# Nanobody variants against endoribonuclease Nob1

The site on endoribonuclease Nob1 from Thermoplasmatales posed a problem of mixed chemistry. A helix runs into a loop, presenting aliphatic side chains and a proline among acidic and basic residues. A binder has to cover such hydrophobic surface without stripping water from polar groups that it cannot then partner. The structures and binding effects described here were computed rather than measured, and may be mistaken.

Target sequence: MFVIDTSAILSRRISIADDNYIFTPGVISEIKKGKLKIILDSVPLNIKMPGIDSINAVIKAANETGDLHVLSNVDIEVIAMAYEIHGIIISDDYAIQNVARHMHIKYEGADLKTIDKKLKWRYRCTGCRRVYNDYIETCPVCGHKTKRFTYK

Starting nanobody (VHH): QVQLQESGGGLVQPGGSLRLSCAASGFTISSYGMSWVRQAPGEGREWVSSIMAGDGSALYDDSVKGRFTIARDNVKNTLYLLMDSLKSDDTAVYYCVTVLRRGSARGREYVWGQGTQVTVSS

Co-folded model of the target and the binder:
């Protein structure tokens, strides 16, 4: 089971409808508008809330690592959910990852190669065909949209 | 009782077309965002398309954009997915789904149908 932070949802590589992905209420509430909000409002999600003991354990660990001041309540919620269910956190946030490591919680980055099982995802401009390793919606060179593609 | 019932699946050849229907009962379809989700054997669920409550603005996954059309008939209280230029990769069970809200995100009630099989094979 994977516990998904807000930034991982925004990466567009998460199949939101997949029931192996767990979302906390705080993560869902942070997405307030746009295409993703519409999808989240109309698709069944596996939403779970961590218990207070798990939240308190995360607060203690974050204080010990010195990351407590940079973690939001939503970030703590994500880590606590993964702690409680022995899940894997999907996040690129270094503070989340640092606390997770301290608590012996597994974590993975939100990029395509980590989530998409060994597949490498890149983004290609549909106009000039330049390739970008990170998501970018609009090519900064020619202004055309990018498209994800798989490379064997 | 709140219910969704899909129909219109079947076996088609590559390049073929199908129209899926989703009859809704117990709620007004235009008051909620509605979605189509599909699941192929051995794979996770995949979002296909959504239609907004109210004005009916539509969104599509990139893999189906230009080939699939989501629509609703508010008189019949029915959601549709018009599928053209079908490919073998479109083979899946297709579900129509919605979220009925009772306030906050924690009060969500999910509704989905039993699914309808679409098979694209030569």
């Amino acid at each position: 089971m994977f516990v998904i932070d807000t930034s991982a949802i925004l990466s567009r590589r998460i199949s939101i409808a997949d029931d192996n992905y767990i979302f906390t209420p705080g993560v869902i509430s942070e997405i307030k508008k746009g295409k993703l909000k519409i999808i989240l409002d109309s698709v069944p999600l596996n939403i779970k809330m961590p218990g207070i003991d798990s939240i308190n354990a995360v607060i203690k660990a974050a204080n010990e690592t010195g990351d407590l001041h940079v973690l939001s309540n939503v970030d703590i919620e994500v880590i606590a959910m993964a702690y409680e269910i022995h899940g894997i956190i999907i996040s690129d946030d270094y503070a989340i990852q640092n606390v997770a490591r301290h608590m012996h919680i597994k974590y993975e980055g939100a990029d395509l190669k980590t989530i998409d099982k060994k597949l490498k995802w890149r983004y290609r401009c549909t106009g000039c065909r330049r390739v970008y390793n990170d998501y970018i919606e609009t090519c900064p060179v020619c202004g055309h949209k990018t498209k994800r593609f798989t490379y064997k | 009782q709140v219910q969704l019932q899909e129909s219109g699946g079947g076996l088609v050849q590559p390049g073929g077309s199908l129209r899926l229907s989703c009859a809704a009962s117990g709620f007004t379809i235009s008051s909620y965002g509605m979605s189509w989700v599909r699941q192929a054997p051995g794979e996770g669920r995949e979002w296909v398309s959504s239609i907004m409550a109210g004005d009916g603005s539509a969104l599509y996954d990139d893999s189906v954009k230009g080939r699939f059309t989501i629509a609703r008939d508010n008189v019949k209280n029915t959601l549709y997915l018009l599928m053209d230029s079908l490919k073998s990769d479109d083979t899946a069970v297709y579900y129509c789904v919605t979220v009925l809200r009772r306030g906050s995100a924690r009060g969500r009630e999910y509704v989905w149908g039993q699914g309808t099989q679409v098979t694209v094979s030569s």

Residues are numbered sequentially along each chain, not by an antibody scheme. Each variant was made from the best design so far, called the reference, and compared with it. The first reference was the starting nanobody, which could not be placed reliably on the target.

1. R108W, in CDR3, underperformed the starting design in silico. It exchanged a flexible, positively charged hydrogen-bond donor for a large aromatic ring. Neither version had a dependable position on the target, so no particular contact could explain the difference. The binder kept R108.

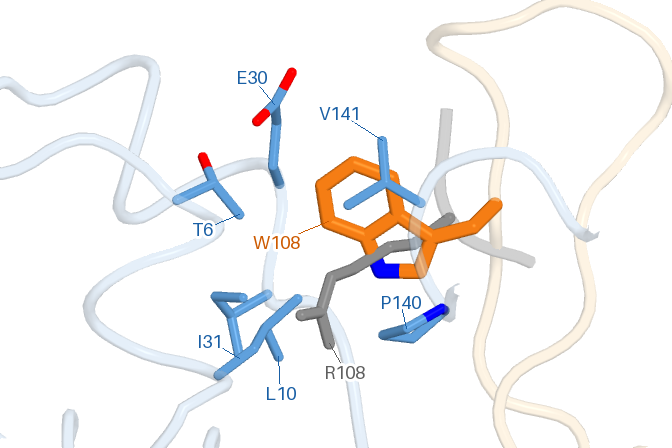
R108W near target T6, L10, E30, I31, P140 and V141, with the earlier binder laid onto the variant's pose, the old side chain in gray, the new one in orange and target residues in blue. Here and below, any dashes link polar atoms that lie close in one sampled model; the discussion ignores those that don't recur across predictions.

2. V99H, also in CDR3, was predicted to be damaging. A compact aliphatic side chain became a larger, more polar imidazole. The binding mode was uncertain both before and after, which left the structural cause open, and the valine stayed.

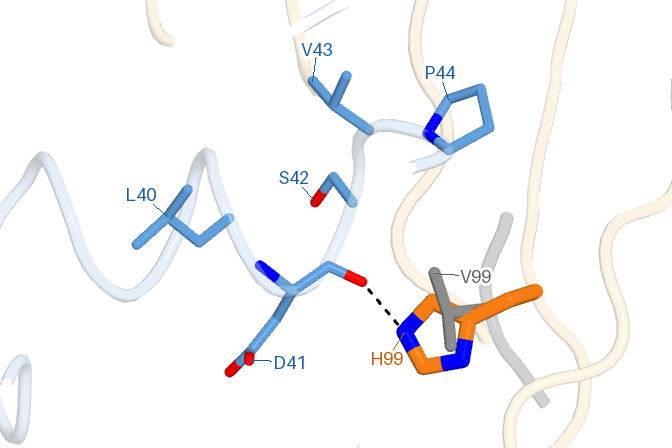
V99H shown with target L40, D41, S42, V43 and P44.

3. G33L, in CDR1, was predicted to be tolerated, finishing about level with the reference. Leucine adds hydrophobic bulk and restricts a backbone that glycine leaves free, but the nanobody still had no well-defined placement. The mutation was not carried forward.

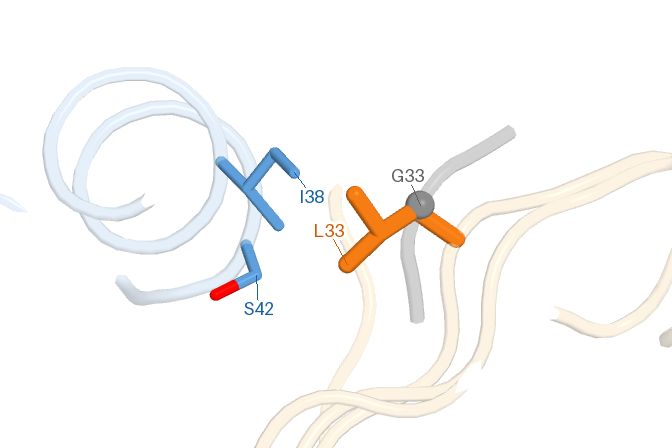
G33L beside target I38 and S42.

4. S35K, in CDR1, was inferior by the score. It put a long, charged side chain in place of a small hydroxyl-bearing one. With neither complex modelled reliably, there was no telling whether size or charge mattered more, and serine was retained.

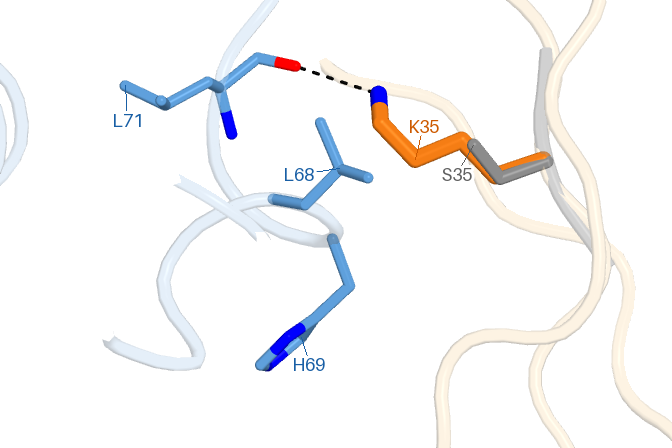
S35K with target L68, H69 and L71, the earlier binder superposed on the variant's pose.

5. R101H, in CDR3, was predicted to be advantageous and became the reference. Where the arginine version had no settled orientation, this variant had a defined one, yet binder H101 only grazed target D41. So slight a contact hardly explained the gain. Removing the long cationic side chain may have helped CDR3 adopt a suitable shape, though that was only an inference.

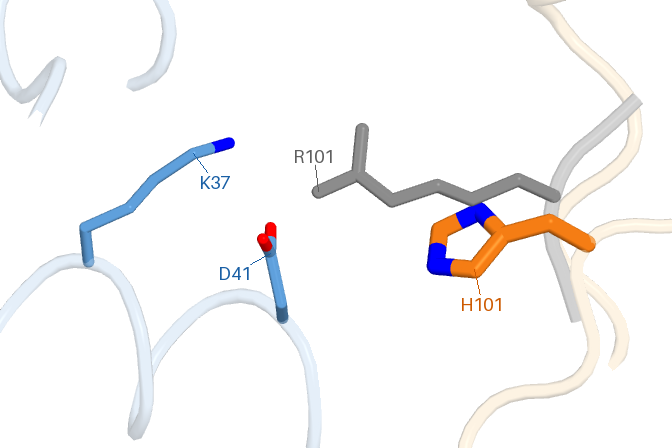
R101H alongside target K37 and D41.

6. Y110F, in CDR3, was expected to reduce affinity sharply against the new reference. Binder Y110 had rested against P44 and L45 in the target loop and formed a hydrogen bond to the L45 backbone. With phenylalanine, the complex was no longer modelled reliably. The two side chains differ only by a hydroxyl, which suggested that a polar group mattered here and that ring packing alone was insufficient. The mutation was dropped.

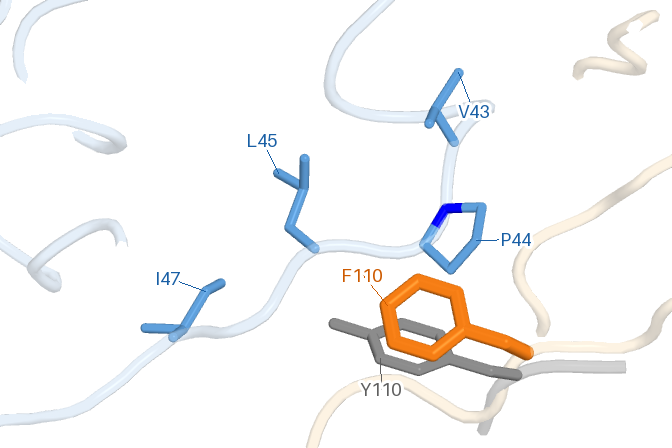
Y110F with target V43, P44, L45 and I47.

7. V97L, at the base of CDR3, was far inferior by the score and was set aside. Binder V97 had packed against target P44, whereas the leucine variant lost its defined placement. Leucine is just as nonpolar but is longer and branches farther from the backbone, so the fit against the rigid proline probably depended on shape as well as hydrophobicity.

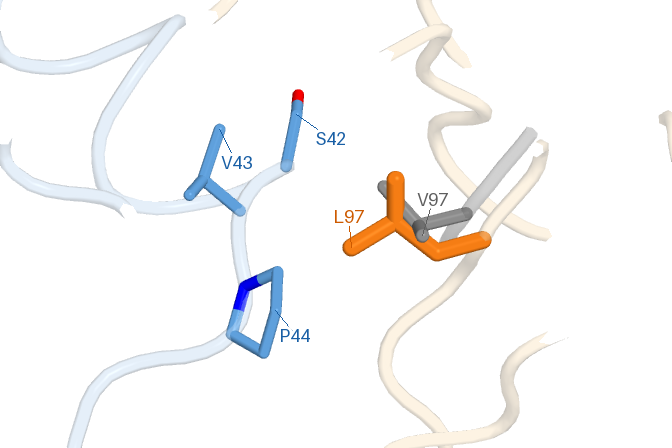
V97L next to target S42, V43 and P44.

8. M34E, in CDR1, underperformed in silico. Binder M34 had made only marginal contact with target S42, and the glutamate variant could not be positioned with any certainty. This methionine usually points into the core of a nanobody, so a charge there may have disturbed the support for CDR1 more than any direct contact. The reference was unchanged.

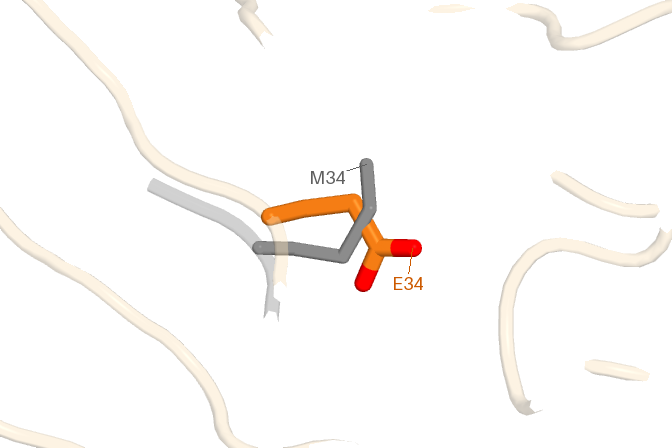
M34E in close-up, with no target residue near enough to be drawn.

9. Y110D, in CDR3, was expected to enhance affinity and joined R101H in the reference. Aspartate still packed against target P44 but gave up the tyrosine's packing and hydrogen bond with target L45. Elsewhere, binder H101 gained a hydrogen bond to the backbone of target D41, and binder R108 gained one to the backbone of target V43. Binder S35 lost its bond to the backbone of target S42, and binder S50 also lost a bond to that serine. A short polar residue seemed to let CDR3 settle differently along the target's main chain, so the benefit may have come from that rearrangement.

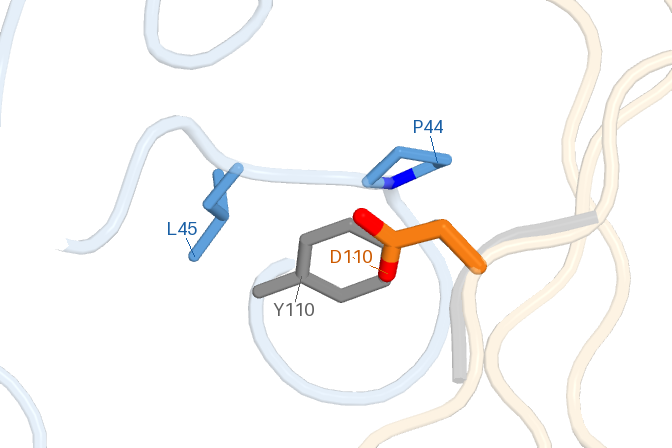
Y110D with target P44 and L45, the earlier binder laid onto the variant's pose.

10. M52D, in CDR2, outperformed the reference in silico and was carried forward. Methionine and aspartate both lay against I38 on the target helix, and an isoleucine offers a carboxylate no obvious partner. The new contacts appeared in the framework, where binder V37 met target A17 and the backbone of binder W47 formed a hydrogen bond with target S15. Shedding the methionine's hydrophobic bulk may have allowed the framework to sit closer.

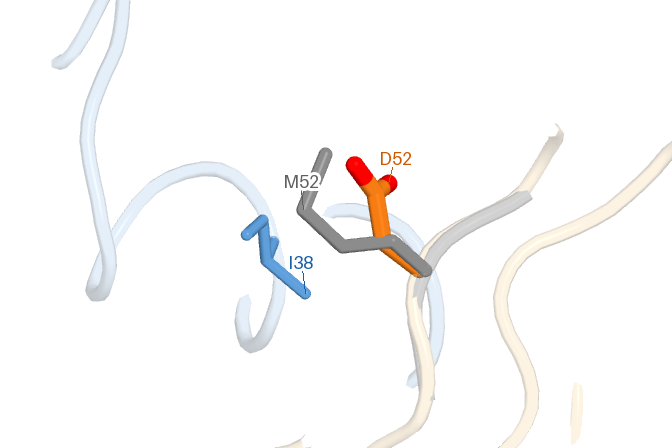
M52D beside target I38, the earlier binder superposed on the variant's pose.

11. A105W, in CDR3, was about equal to the reference by the score. Alanine had made no persistent contact, while tryptophan reached target P25, I47 and M49. At the same time, binder R45 stopped packing against target D19, and the hydrogen bond from the binder's W47 backbone to target S15 disappeared. The added hydrophobic contact was apparently offset by these framework losses, and the mutation was not kept.

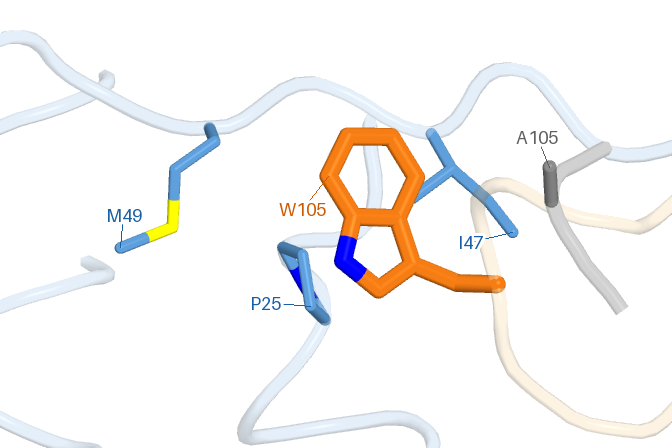
A105W with target P25, I47 and M49, the earlier binder laid onto the variant's pose.

12. V111Y, at the end of CDR3, was predicted to be tolerated, with no clear gain. Tyrosine merely brushed target P44, as valine had, so the larger ring added little to the interface. The salt bridge between binder R45 and target D19 was lost without an evident net penalty. The reference retained valine.

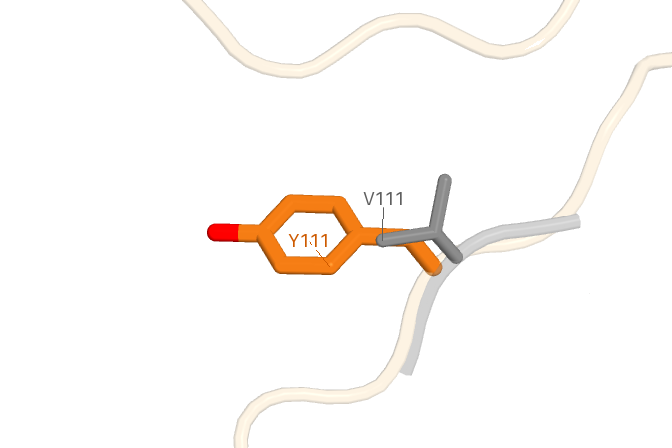
V111Y in close-up, with no target residue within drawing distance.

13. D52I, in CDR2, was expected to reduce affinity and was not adopted. Isoleucine packed against target I38, as aspartate had, but binder S35 no longer packed against target S42. Although pairing two isoleucines looks chemically attractive, a bulky, branched side chain here may have held the neighbouring binder surface away from the helix. That reading also fitted the earlier result with methionine.

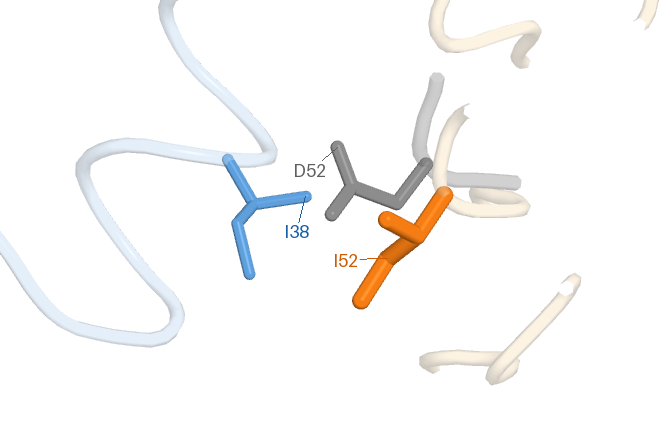
D52I next to target I38.

14. D52G performed about as well as the reference in silico. Glycine, lacking a side chain, kept only a glancing contact with target I38. Neither the aspartate's charge nor its packing therefore appeared essential, and what aspartate and glycine had in common was the absence of a large hydrophobic group. Aspartate remained in the reference.

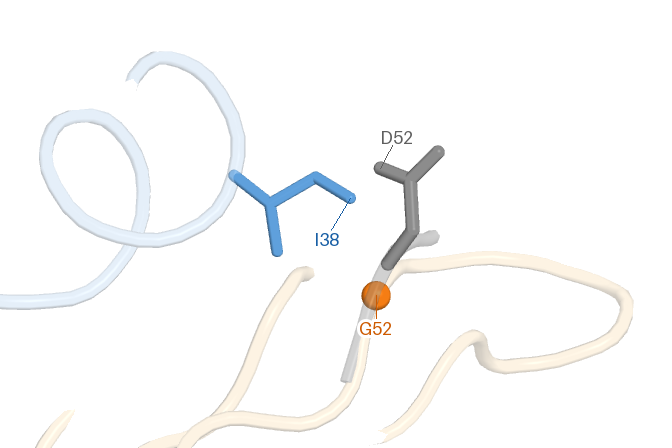
D52G shown with target I38.

15. S35M, in CDR1, was predicted to be severely damaging. Binder S35 had both packed against and hydrogen-bonded to target S42, and the methionine variant had no trustworthy binding mode. Methionine lacks the hydroxyl and needs much more room. Together with the lysine result, this pointed to a tight position suited to a small polar residue, and serine was kept.

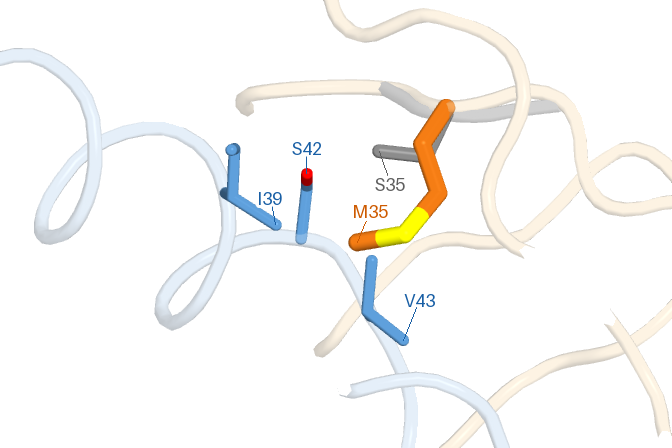
S35M with target I39, S42 and V43, the variant laid onto the earlier design's pose.

16. T98V, in CDR3, was inferior by the score. Threonine had lightly touched target S42 and P44, while the similarly shaped valine made no lasting contact. The hydrogen bond from binder S35 to target S42 shifted to that residue's backbone, and binder V37 and W47 picked up packing with target P44 and V43, respectively. However, binder V99 lost its packing against target P44, and the binder's W47 backbone lost its bond to target S15. The threonine hydroxyl may thus have helped position its neighbours, and it stayed.

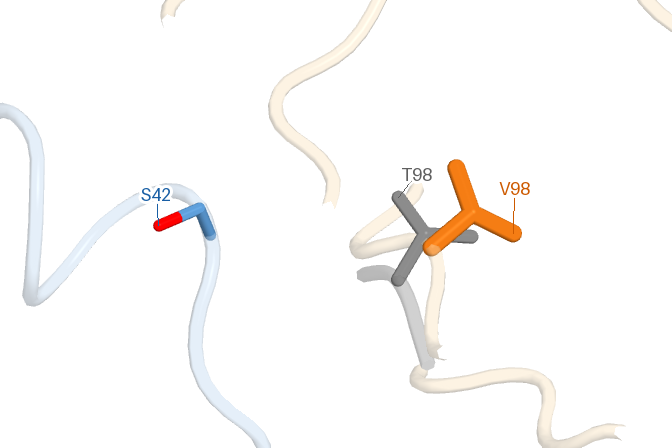
T98V beside target S42.

17. D110I, in CDR3, underperformed by a wide margin in silico and was rejected. Aspartate had lain against target P44, but with isoleucine the nanobody's placement became uncertain. A hydrophobic residue might seem a natural neighbour for proline, yet isoleucine and phenylalanine each fared much worse than the residue they replaced. The position appeared to need a polar group, perhaps because it lay near the loop's exposed backbone.

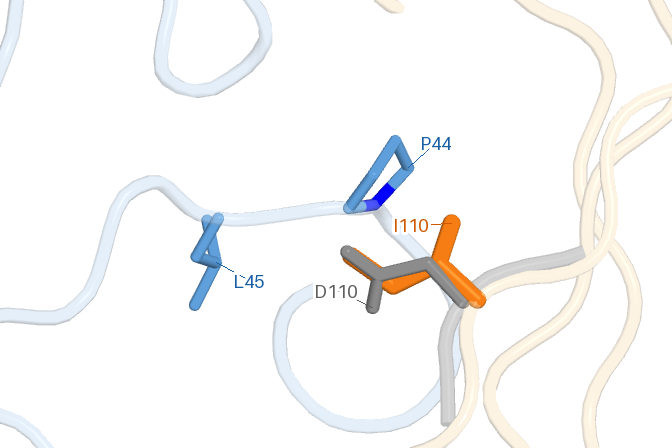
D110I with target P44 and L45.

The best design overall was variant 10, carrying M52D/R101H/Y110D. It was far superior to the start by the score, and its interface was predicted with confidence.

Final sequence: QVQLQESGGGLVQPGGSLRLSCAASGFTISSYGMSWVRQAPGEGREWVSSIDAGDGSALYDDSVKGRFTIARDNVKNTLYLLMDSLKSDDTAVYYCVTVLHRGSARGREDVWGQGTQVTVSS

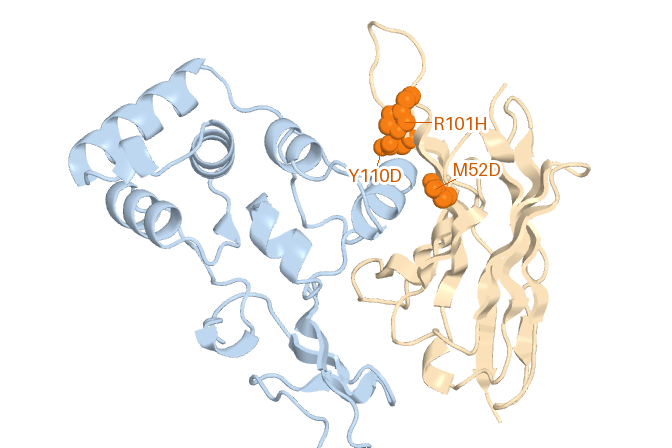
The whole final complex, with the target in pale blue, the binder in pale orange and the side chains of M52D/R101H/Y110D as orange spheres.

The predictions favored a binder that gripped the target where its helix ran into the loop. Binder V97, V99, D110 and W112 gathered around target P44, with V99 also covering target D41, S42 and V43. Valine was preferred to leucine at binder position 97 and to histidine at 99. Polar contacts flanked this cluster: binder S35 hydrogen-bonded to target S42, while binder R108 bonded to the backbone of target L40 and V43 and lay against target I47.

CDR2 and the framework extended the modelled interface, mostly through residues that were never varied. Binder L59 covered target K35, I38 and I39, binder W47 met target I39, and binder V37 and R45 met target A17. The backbones of binder R45 and W47 hydrogen-bonded to target S15. Salt bridges joined binder E43, R45 and D61 to target R124, D19 and K147, respectively.

On the binder, then, the predictions favored compact hydrophobic residues at 97 and 99, a small hydroxyl-bearing residue at 35, a long hydrogen-bond donor at 108 and a polar residue at 110, with aspartate the best of those tried. They also preferred aspartate or glycine at 52, threonine at 98 and histidine over arginine at 101. They argued against long side chains at 35, an acidic residue at 34, hydrophobic bulk at 52 and purely nonpolar residues at 110, and they gave no net reward for added aromatic rings at 105 or 111.